Minibinder design against a carboxylate-amine ligase from Gammaproteobacteria

Target sequence: MKAADIIGRYLADGVNSLSEYDSKRIFADYGLAVAKEELAATQSDALKSALNIGLPVVMKGIGPEFAHKSELGLVRVGVASKEAVVRNFRELDRTMDGRGRVLIQQVVSGARELMIGAIRDEQFGPVVSFGLGGVFAEILDDVSMRVAPMKLSDAEQMLEEIRASRILGSFRGLPCVNRSRLAQDLVAIGQLCLDHPEISEIDINPLIVSSDRAIAVDGLIVLSI

Starting binder sequence: GEEEMYRLYLYFKFLIRRLKYYDNEELKELKREFNEAFSKGDEEGMKEVKEKAKEAIIRLAKQ

Co-folded model of the target and the binder:
């Protein structure tokens, strides 16, 4: 699904925070790797999706009132059986009072977590950030930043500027991250912001490194309305 | 310098965006203090508020 179509729907509805699901559809449209996932409205659909994706799965509650609610018990990890899918669907649906949907997502395995962020600054326009996943990059002052548009070389430099850049190389027996592909992801996020002036913020956190590719497992786009 | 002040400003904006869904009065006040220091060109004030915000994030993350 194209980014413009998704954004247009949110603007028409007057809703400025995209769901995690819709945000990741936009990231995929711009070439980022995204966890295999399906959105389910019913218990039957959730079970079908879990079997299609392959157990174990992650299950998340999704809805307009729940955009920032991964911490509120709306994320269920390691769901490993048909019975657990059914149970977790019912619990998530109950917690959301029937007002949401359930995201069924592949478990992405990896020891290394990264983040990509973007903000629209009144003076500089889109600014893209890169660092370790979670809150660590910001707390440790270990975030690299560039103003969009970026050349690929600017994005490659972003990867090397963080003090934790060794995590991208051969690290504790883990393969090197595909830096060229990761740099392309940074360029793409900058371009996304340039293409869609309505975007005020992007948060992709975490991206989990699986083999050599960073895969977005969570995400948020906020629009200025 | 002027370059360092703009780097601190952008860094702080990224820091605060992670906290916007916490309805926390301490963080709202820190945002106001940071913006005031920036408007005055007070680089040391900006650094002080940034460190306070990081400490607040750490406390909030433990909850």

All structures and binding effects described here come from prediction, and none has been measured.

Candidate 1. When R18L is introduced, the predicted complex is weaker. Arg18, in the binder's first helix, forms salt bridges with target Glu138 and Asp203. With leucine, the binder cannot be placed reliably, probably because a neutral side chain leaves those carboxylates without a partner. The starting design remains the template, the best design so far, on which the next swaps are made.

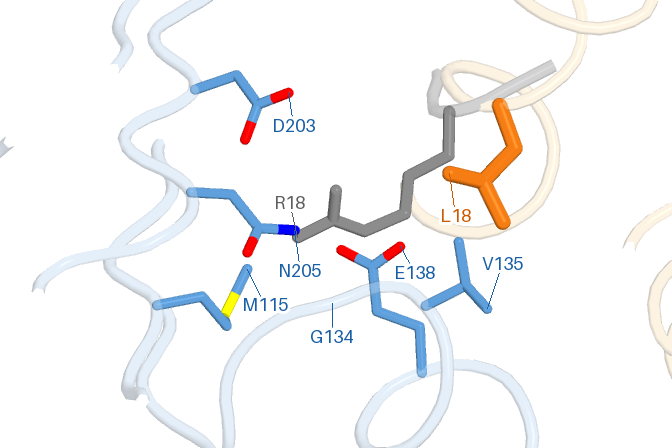
R18L near target Glu138 and Asp203, with the old side chain gray, the new one orange and target residues blue. Here and below, any dashes link polar atoms that lie close in one sampled model; the text follows the consensus of the predictions, so the two can differ.

Candidate 2. Carrying Y9L+K13R+R17S, the complex is predicted to be less stable than the template. Binder Tyr9 hydrogen-bonds to target Asp121, while Lys13 and Arg17 form salt bridges with target Asp121 and Asp203, respectively. Leucine cannot supply that hydrogen bond and serine has no charge, but no dependable binding mode emerges and no single swap can be blamed. The template stays.

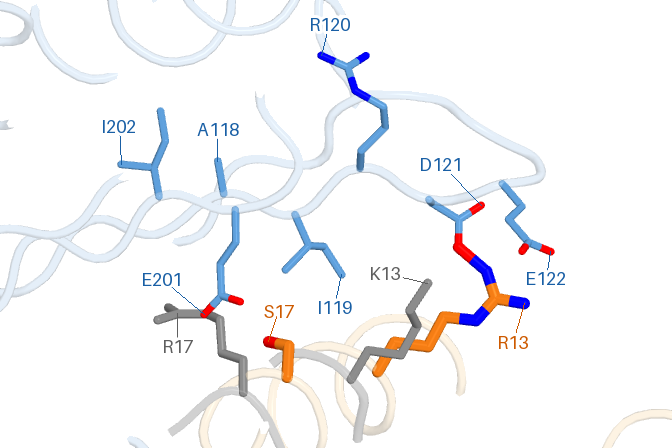
K13R and R17S near target Ile119, Asp121 and Glu201.

Candidate 3. The expected effect of Y6Q+L10F+K54Y on affinity is detrimental. Binder Tyr6 and Leu10 lie against target Phe124, and Lys54, in the third helix, pairs with target Asp141. The swaps remove a ring, enlarge a hydrophobic side chain and erase a charge all at once. The resulting placement is too uncertain to separate their effects, and none is kept.

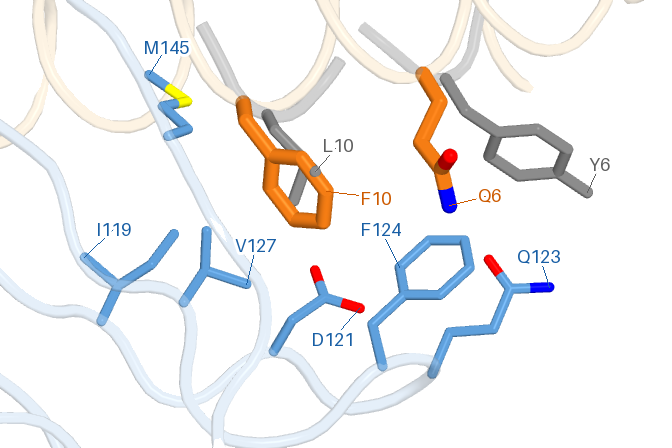
L10F and Y6Q near target Phe124, Val127 and Met145.

Candidate 4. When Y9R is introduced, the modelled complex is tighter. The hydrogen bond from binder Tyr9 to target Asp121 becomes a salt bridge, so a positive charge seems to suit this acidic loop. Binder Tyr11 also gains hydrogen bonds to the backbone of target Ala137 and Asp141, and touches target Met145 as binder Leu10 leaves it. This becomes the template.

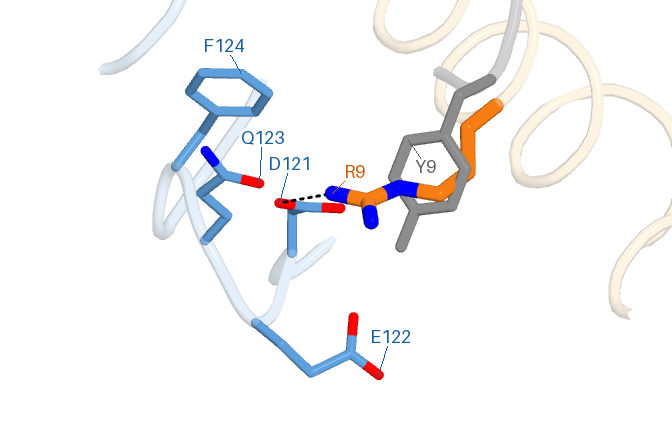
Y9R beside target Asp121, Glu122, Gln123 and Phe124.

Candidate 5. Carrying R9P, the complex appears far less stable than the template in the prediction. Proline cannot form the salt bridge to target Asp121, and its backbone lacks the amide hydrogen that a helix needs. Either could explain why the binder finds no convincing position. Arg9 stays.

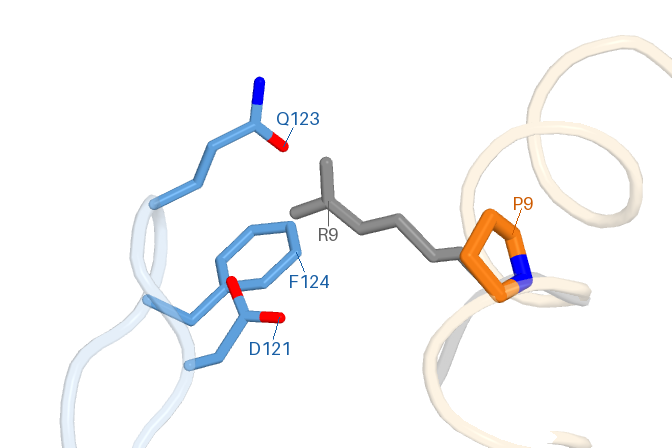
R9P near target Asp121, Gln123 and Phe124.

Candidate 6. The predicted effect of G1S+K20R on affinity is beneficial. Binder residue 1 makes no lasting target contact as glycine or serine. In the loop after the first helix, Arg20 keeps lysine's salt bridge to target Glu201 and also reaches target Leu220, while binder Tyr22 loses touch with target Glu71. Arginine's extra reach is the likelier cause, though it is not tested alone. Both swaps enter the template.

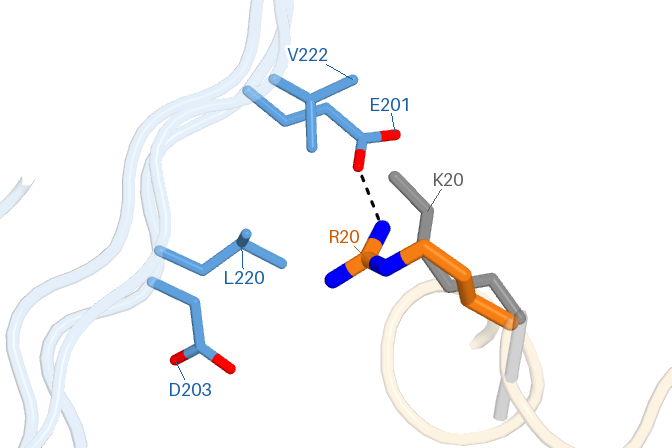
K20R near target Glu201, Asp203 and Leu220.

Candidate 7. When Y11R+K54W+I57M is introduced, the computed complex is much weaker. Binder Arg11 gains a salt bridge to target Asp141 but gives up tyrosine's hydrogen bonds to the backbone of target Ala137, Glu138 and Asp141. Trp54 loses lysine's salt bridge to Asp141, and Met57 touches target Glu138 and Ile139 where isoleucine touched Val135 and Ile139. The new charge pair apparently cannot offset the combined disturbance, and the template is unchanged.

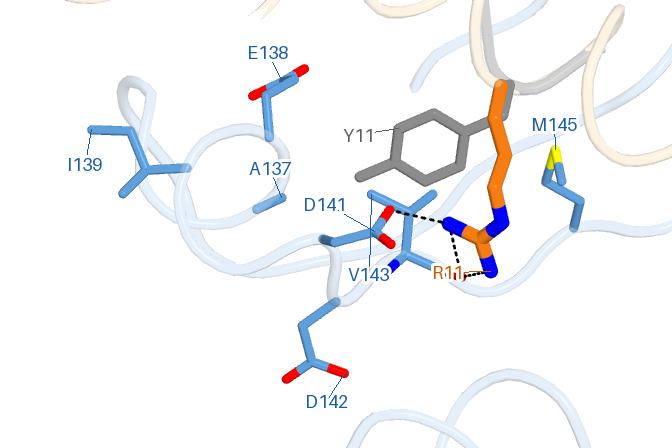
Y11R near target Glu138, Asp141, Val143 and Met145.

Candidate 8. Carrying K54M, the complex is modelled as less stable than the template. Methionine still rests against target Ile139, but loses lysine's hydrogen bond to that residue's backbone and its salt bridge to target Asp141. Binder Tyr11 also sheds some backbone hydrogen bonds. Because methionine resembles lysine in length, the charged tip looks like the part that matters. Lys54 is retained.

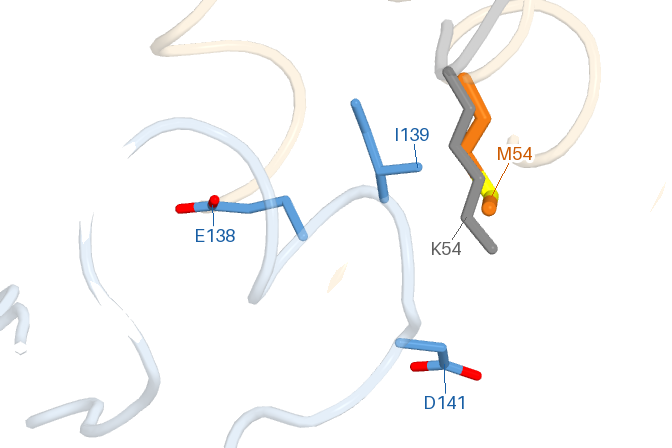
K54M beside target Glu138, Ile139 and Asp141.

Candidate 9. The expected effect of R9W+Y11F on affinity is strongly detrimental. Tryptophan removes the charge facing target Asp121, and phenylalanine removes the hydroxyl that binder Tyr11 offers around target Glu138 and Asp141. No trustworthy arrangement of the complex is found, so the cost cannot be divided between them. Neither is kept.

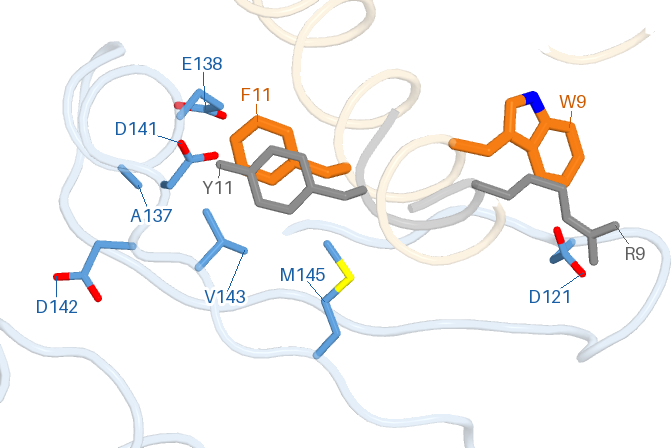
Y11F and R9W near target Asp121, Glu138 and Asp141.

Candidate 10. When R7P+R17E is introduced, the predicted complex is far weaker. Binder Arg7 has no persistent target contact, but proline there could distort the first helix. Glu17 replaces the arginine paired with target Asp203, inviting repulsion. Either may account for the binder's ill-defined position, and the template stands.

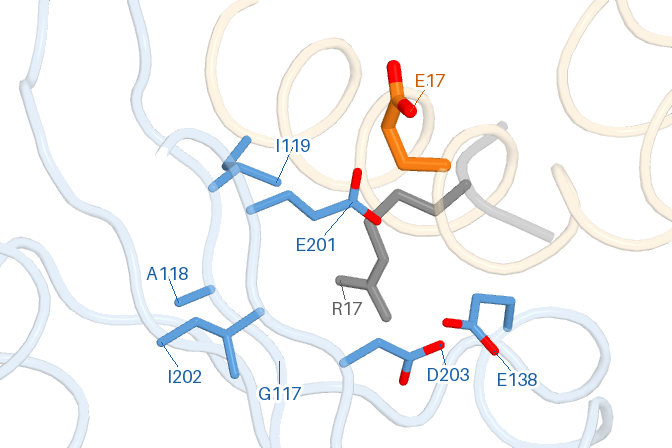
R17E near target Glu138, Glu201 and Asp203.

Candidate 11. Carrying Y11H+L15M, the complex is predicted to be about as stable as the template. Binder His11 keeps only the contact with target Met145, while Met15 leans on target Glu138 as leucine did. Binder Lys54 also loses its salt bridge, although Arg17 gains a hydrogen bond to the backbone of target Ile202. The contacts do not readily explain the tie, but it suggests that Tyr11's hydrogen bonds are not indispensable. The swaps are not adopted.

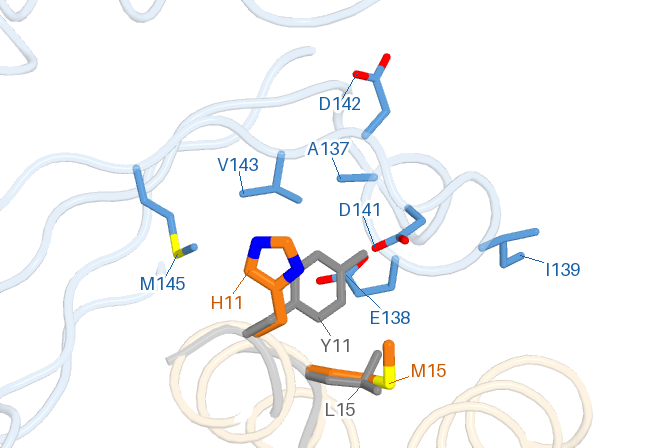
Y11H and L15M near target Glu138, Asp141 and Met145.

Candidate 12. The computed effect of R17E alone on affinity is strongly detrimental. Binder Arg17 lies against target Glu201 and pairs with Asp203, so glutamate would bring another negative charge among carboxylates. The binder again has no reliable placement, which shows that this swap needs no help from proline to do the damage. It is discarded.

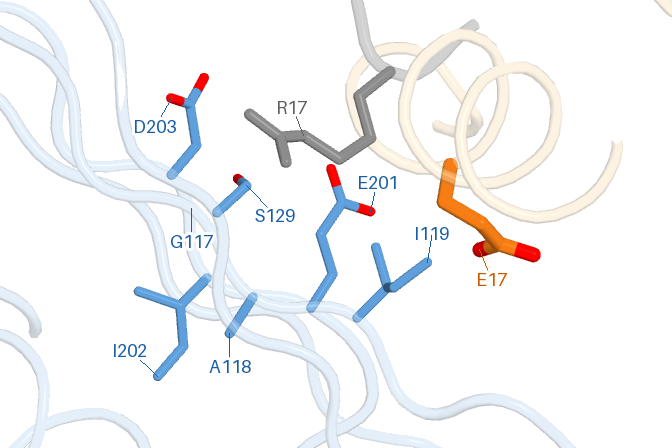
R17E near target Ile119, Glu201, Ile202 and Asp203.

Candidate 13. When R17M is introduced, the modelled complex is tighter. Methionine gives up the salt bridge and instead lies along target Glu201, Ile202 and Asp203. Binder Leu10 regains target Met145, while Tyr11 loses its contacts with target Ala137 and Glu138. Position 17 thus seems to need no positive charge, perhaps because a flexible, neutral chain fits this strand without the cost of stripping water from a charge. Met17 joins the template.

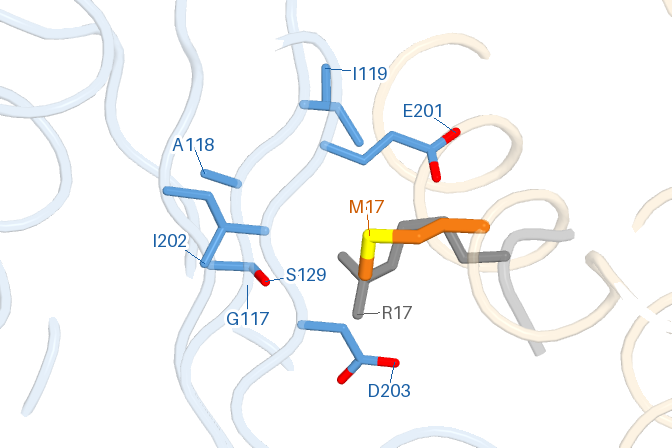
R17M beside target Glu201, Ile202 and Asp203.

Candidate 14. Carrying E2L+E43I, the complex appears about as stable as the template in the model. These positions, in the binder's first and third helices, make no sustained target contact before or after, which probably explains the tie. Binder Tyr6 gains a hydrogen bond to target Gln123 and Tyr11 returns to target Glu138, without evident benefit. The template stays.

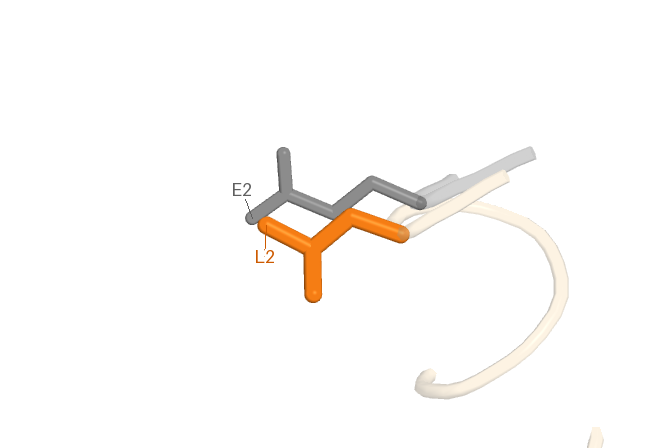
E2L, with no target residue close enough to be drawn.

Candidate 15. The predicted effect of F14A+M17Y on affinity is strongly detrimental. Binder Phe14 covers target Gly117, Ala118, Ile119, Val127, Ser129 and Met145, a largely nonpolar strand surface that alanine no longer reaches. Tyr17 only grazes target Glu201 and loses methionine's other contacts. Removing the Phe14 ring is plausibly the larger loss, though the swaps are not separated. Both are dropped.

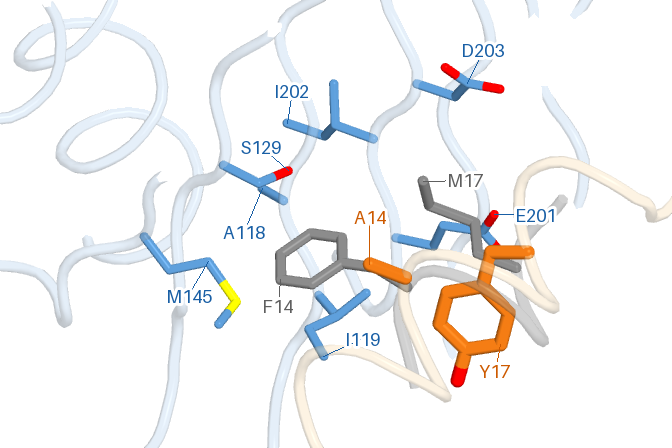
F14A and M17Y near target Ile119, Ser129, Met145 and Glu201.

Candidate 16. When L10F+Y21W+I57L is introduced, the computed complex is tighter. Binder Phe10 keeps leucine's contacts with target Asp121, Phe124, Val127 and Met145 and extends to Val147. Trp21 still meets target Ala67 and His68, and Leu57 still meets target Val135. Binder Lys13 and Lys54 gain hydrogen bonds to the backbone of target Arg120 and Ile139, respectively. Fuller hydrophobic packing at position 10 may help, but L10F was also part of the weaker candidate 3 and is never isolated. All three swaps enter the template.

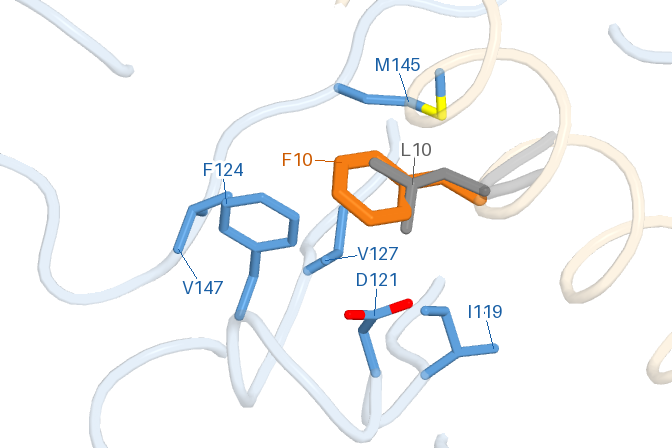
L10F among target Phe124, Val127, Met145 and Val147.

Candidate 17. Carrying L15R+R18M+W21Y, the complex is predicted to be far less stable than the template. Binder Leu15 and Arg18 both touch target Glu138, and Trp21 reverts to its original tyrosine. As in candidate 1, a neutral residue 18 cannot pair with target Glu138 and Asp203, and the binder's position becomes uncertain. That loss is a reasonable suspect, though the other swaps may contribute. The template stands.

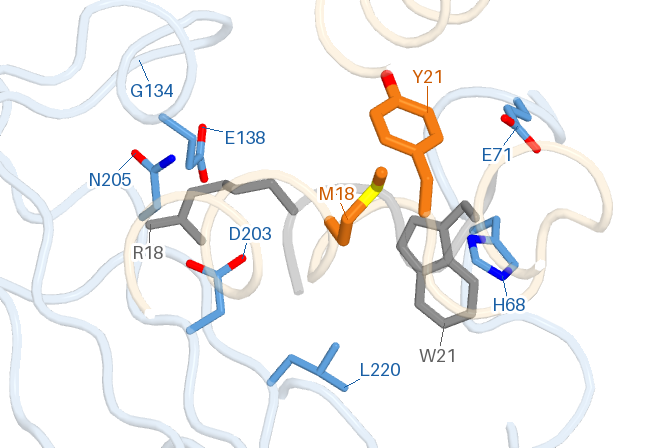
R18M and W21Y near target His68, Glu138 and Asp203.

Candidate 18. For Y6F, essentially no effect on affinity is expected. Phenylalanine sits against target Gln123 and Phe124 just as tyrosine does, suggesting that the ring makes the contact and the hydroxyl adds little. The template keeps Tyr6.

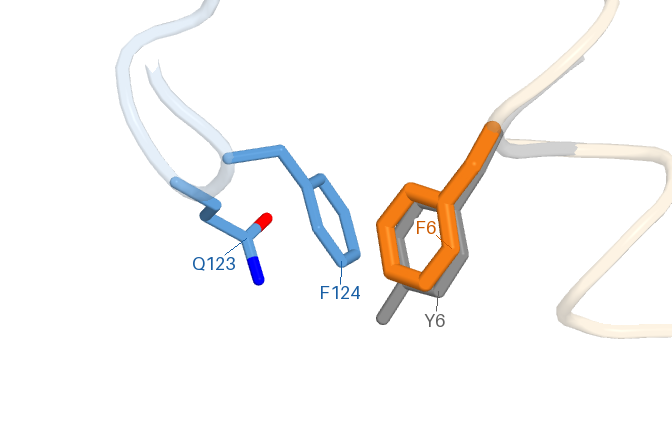
Y6F beside target Gln123 and Phe124.

The best design overall is candidate 16, which carries G1S+Y9R+L10F+R17M+K20R+Y21W+I57L. It is predicted to bind far better than the starting design, and its interface is modelled with confidence.

Final binder sequence: SEEEMYRLRFYFKFLIMRLRWYDNEELKELKREFNEAFSKGDEEGMKEVKEKAKEALIRLAKQ

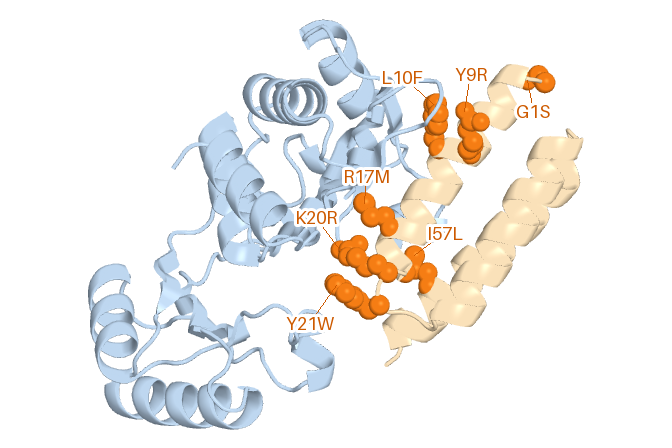
The whole final complex, with the target pale blue, the binder pale orange and side chains that differ from the start as orange spheres.

The predictions favor a binder whose first helix sets hydrophobic side chains on the target's strands and positive charges beside the surrounding carboxylates. At the center, binder Phe10 and Phe14 cover target Ile119, Val127 and Met145, and a flexible, neutral methionine at position 17 follows target Glu201 to Asp203. Around them, binder Arg9 and Lys13 pair with target Asp121, Arg18 with target Glu138 and Asp203, and Lys54 with target Asp141. Binder Arg20 touches target Leu220 and, in the final model, pairs with Asp203.

The edges appear more tolerant. Either tyrosine or phenylalanine serves at binder position 6, and histidine is accepted at 11 alongside methionine at 15. Binder Trp21 and Leu57 supply further hydrophobic contact, though their separate contributions are unknown.

The predictions argue against a negative charge at binder position 17, against replacing the charges at 18 or 54 with hydrophobic side chains, and against proline within the first helix. Shrinking Phe14 also looks unfavorable, although that evidence comes only from a paired swap.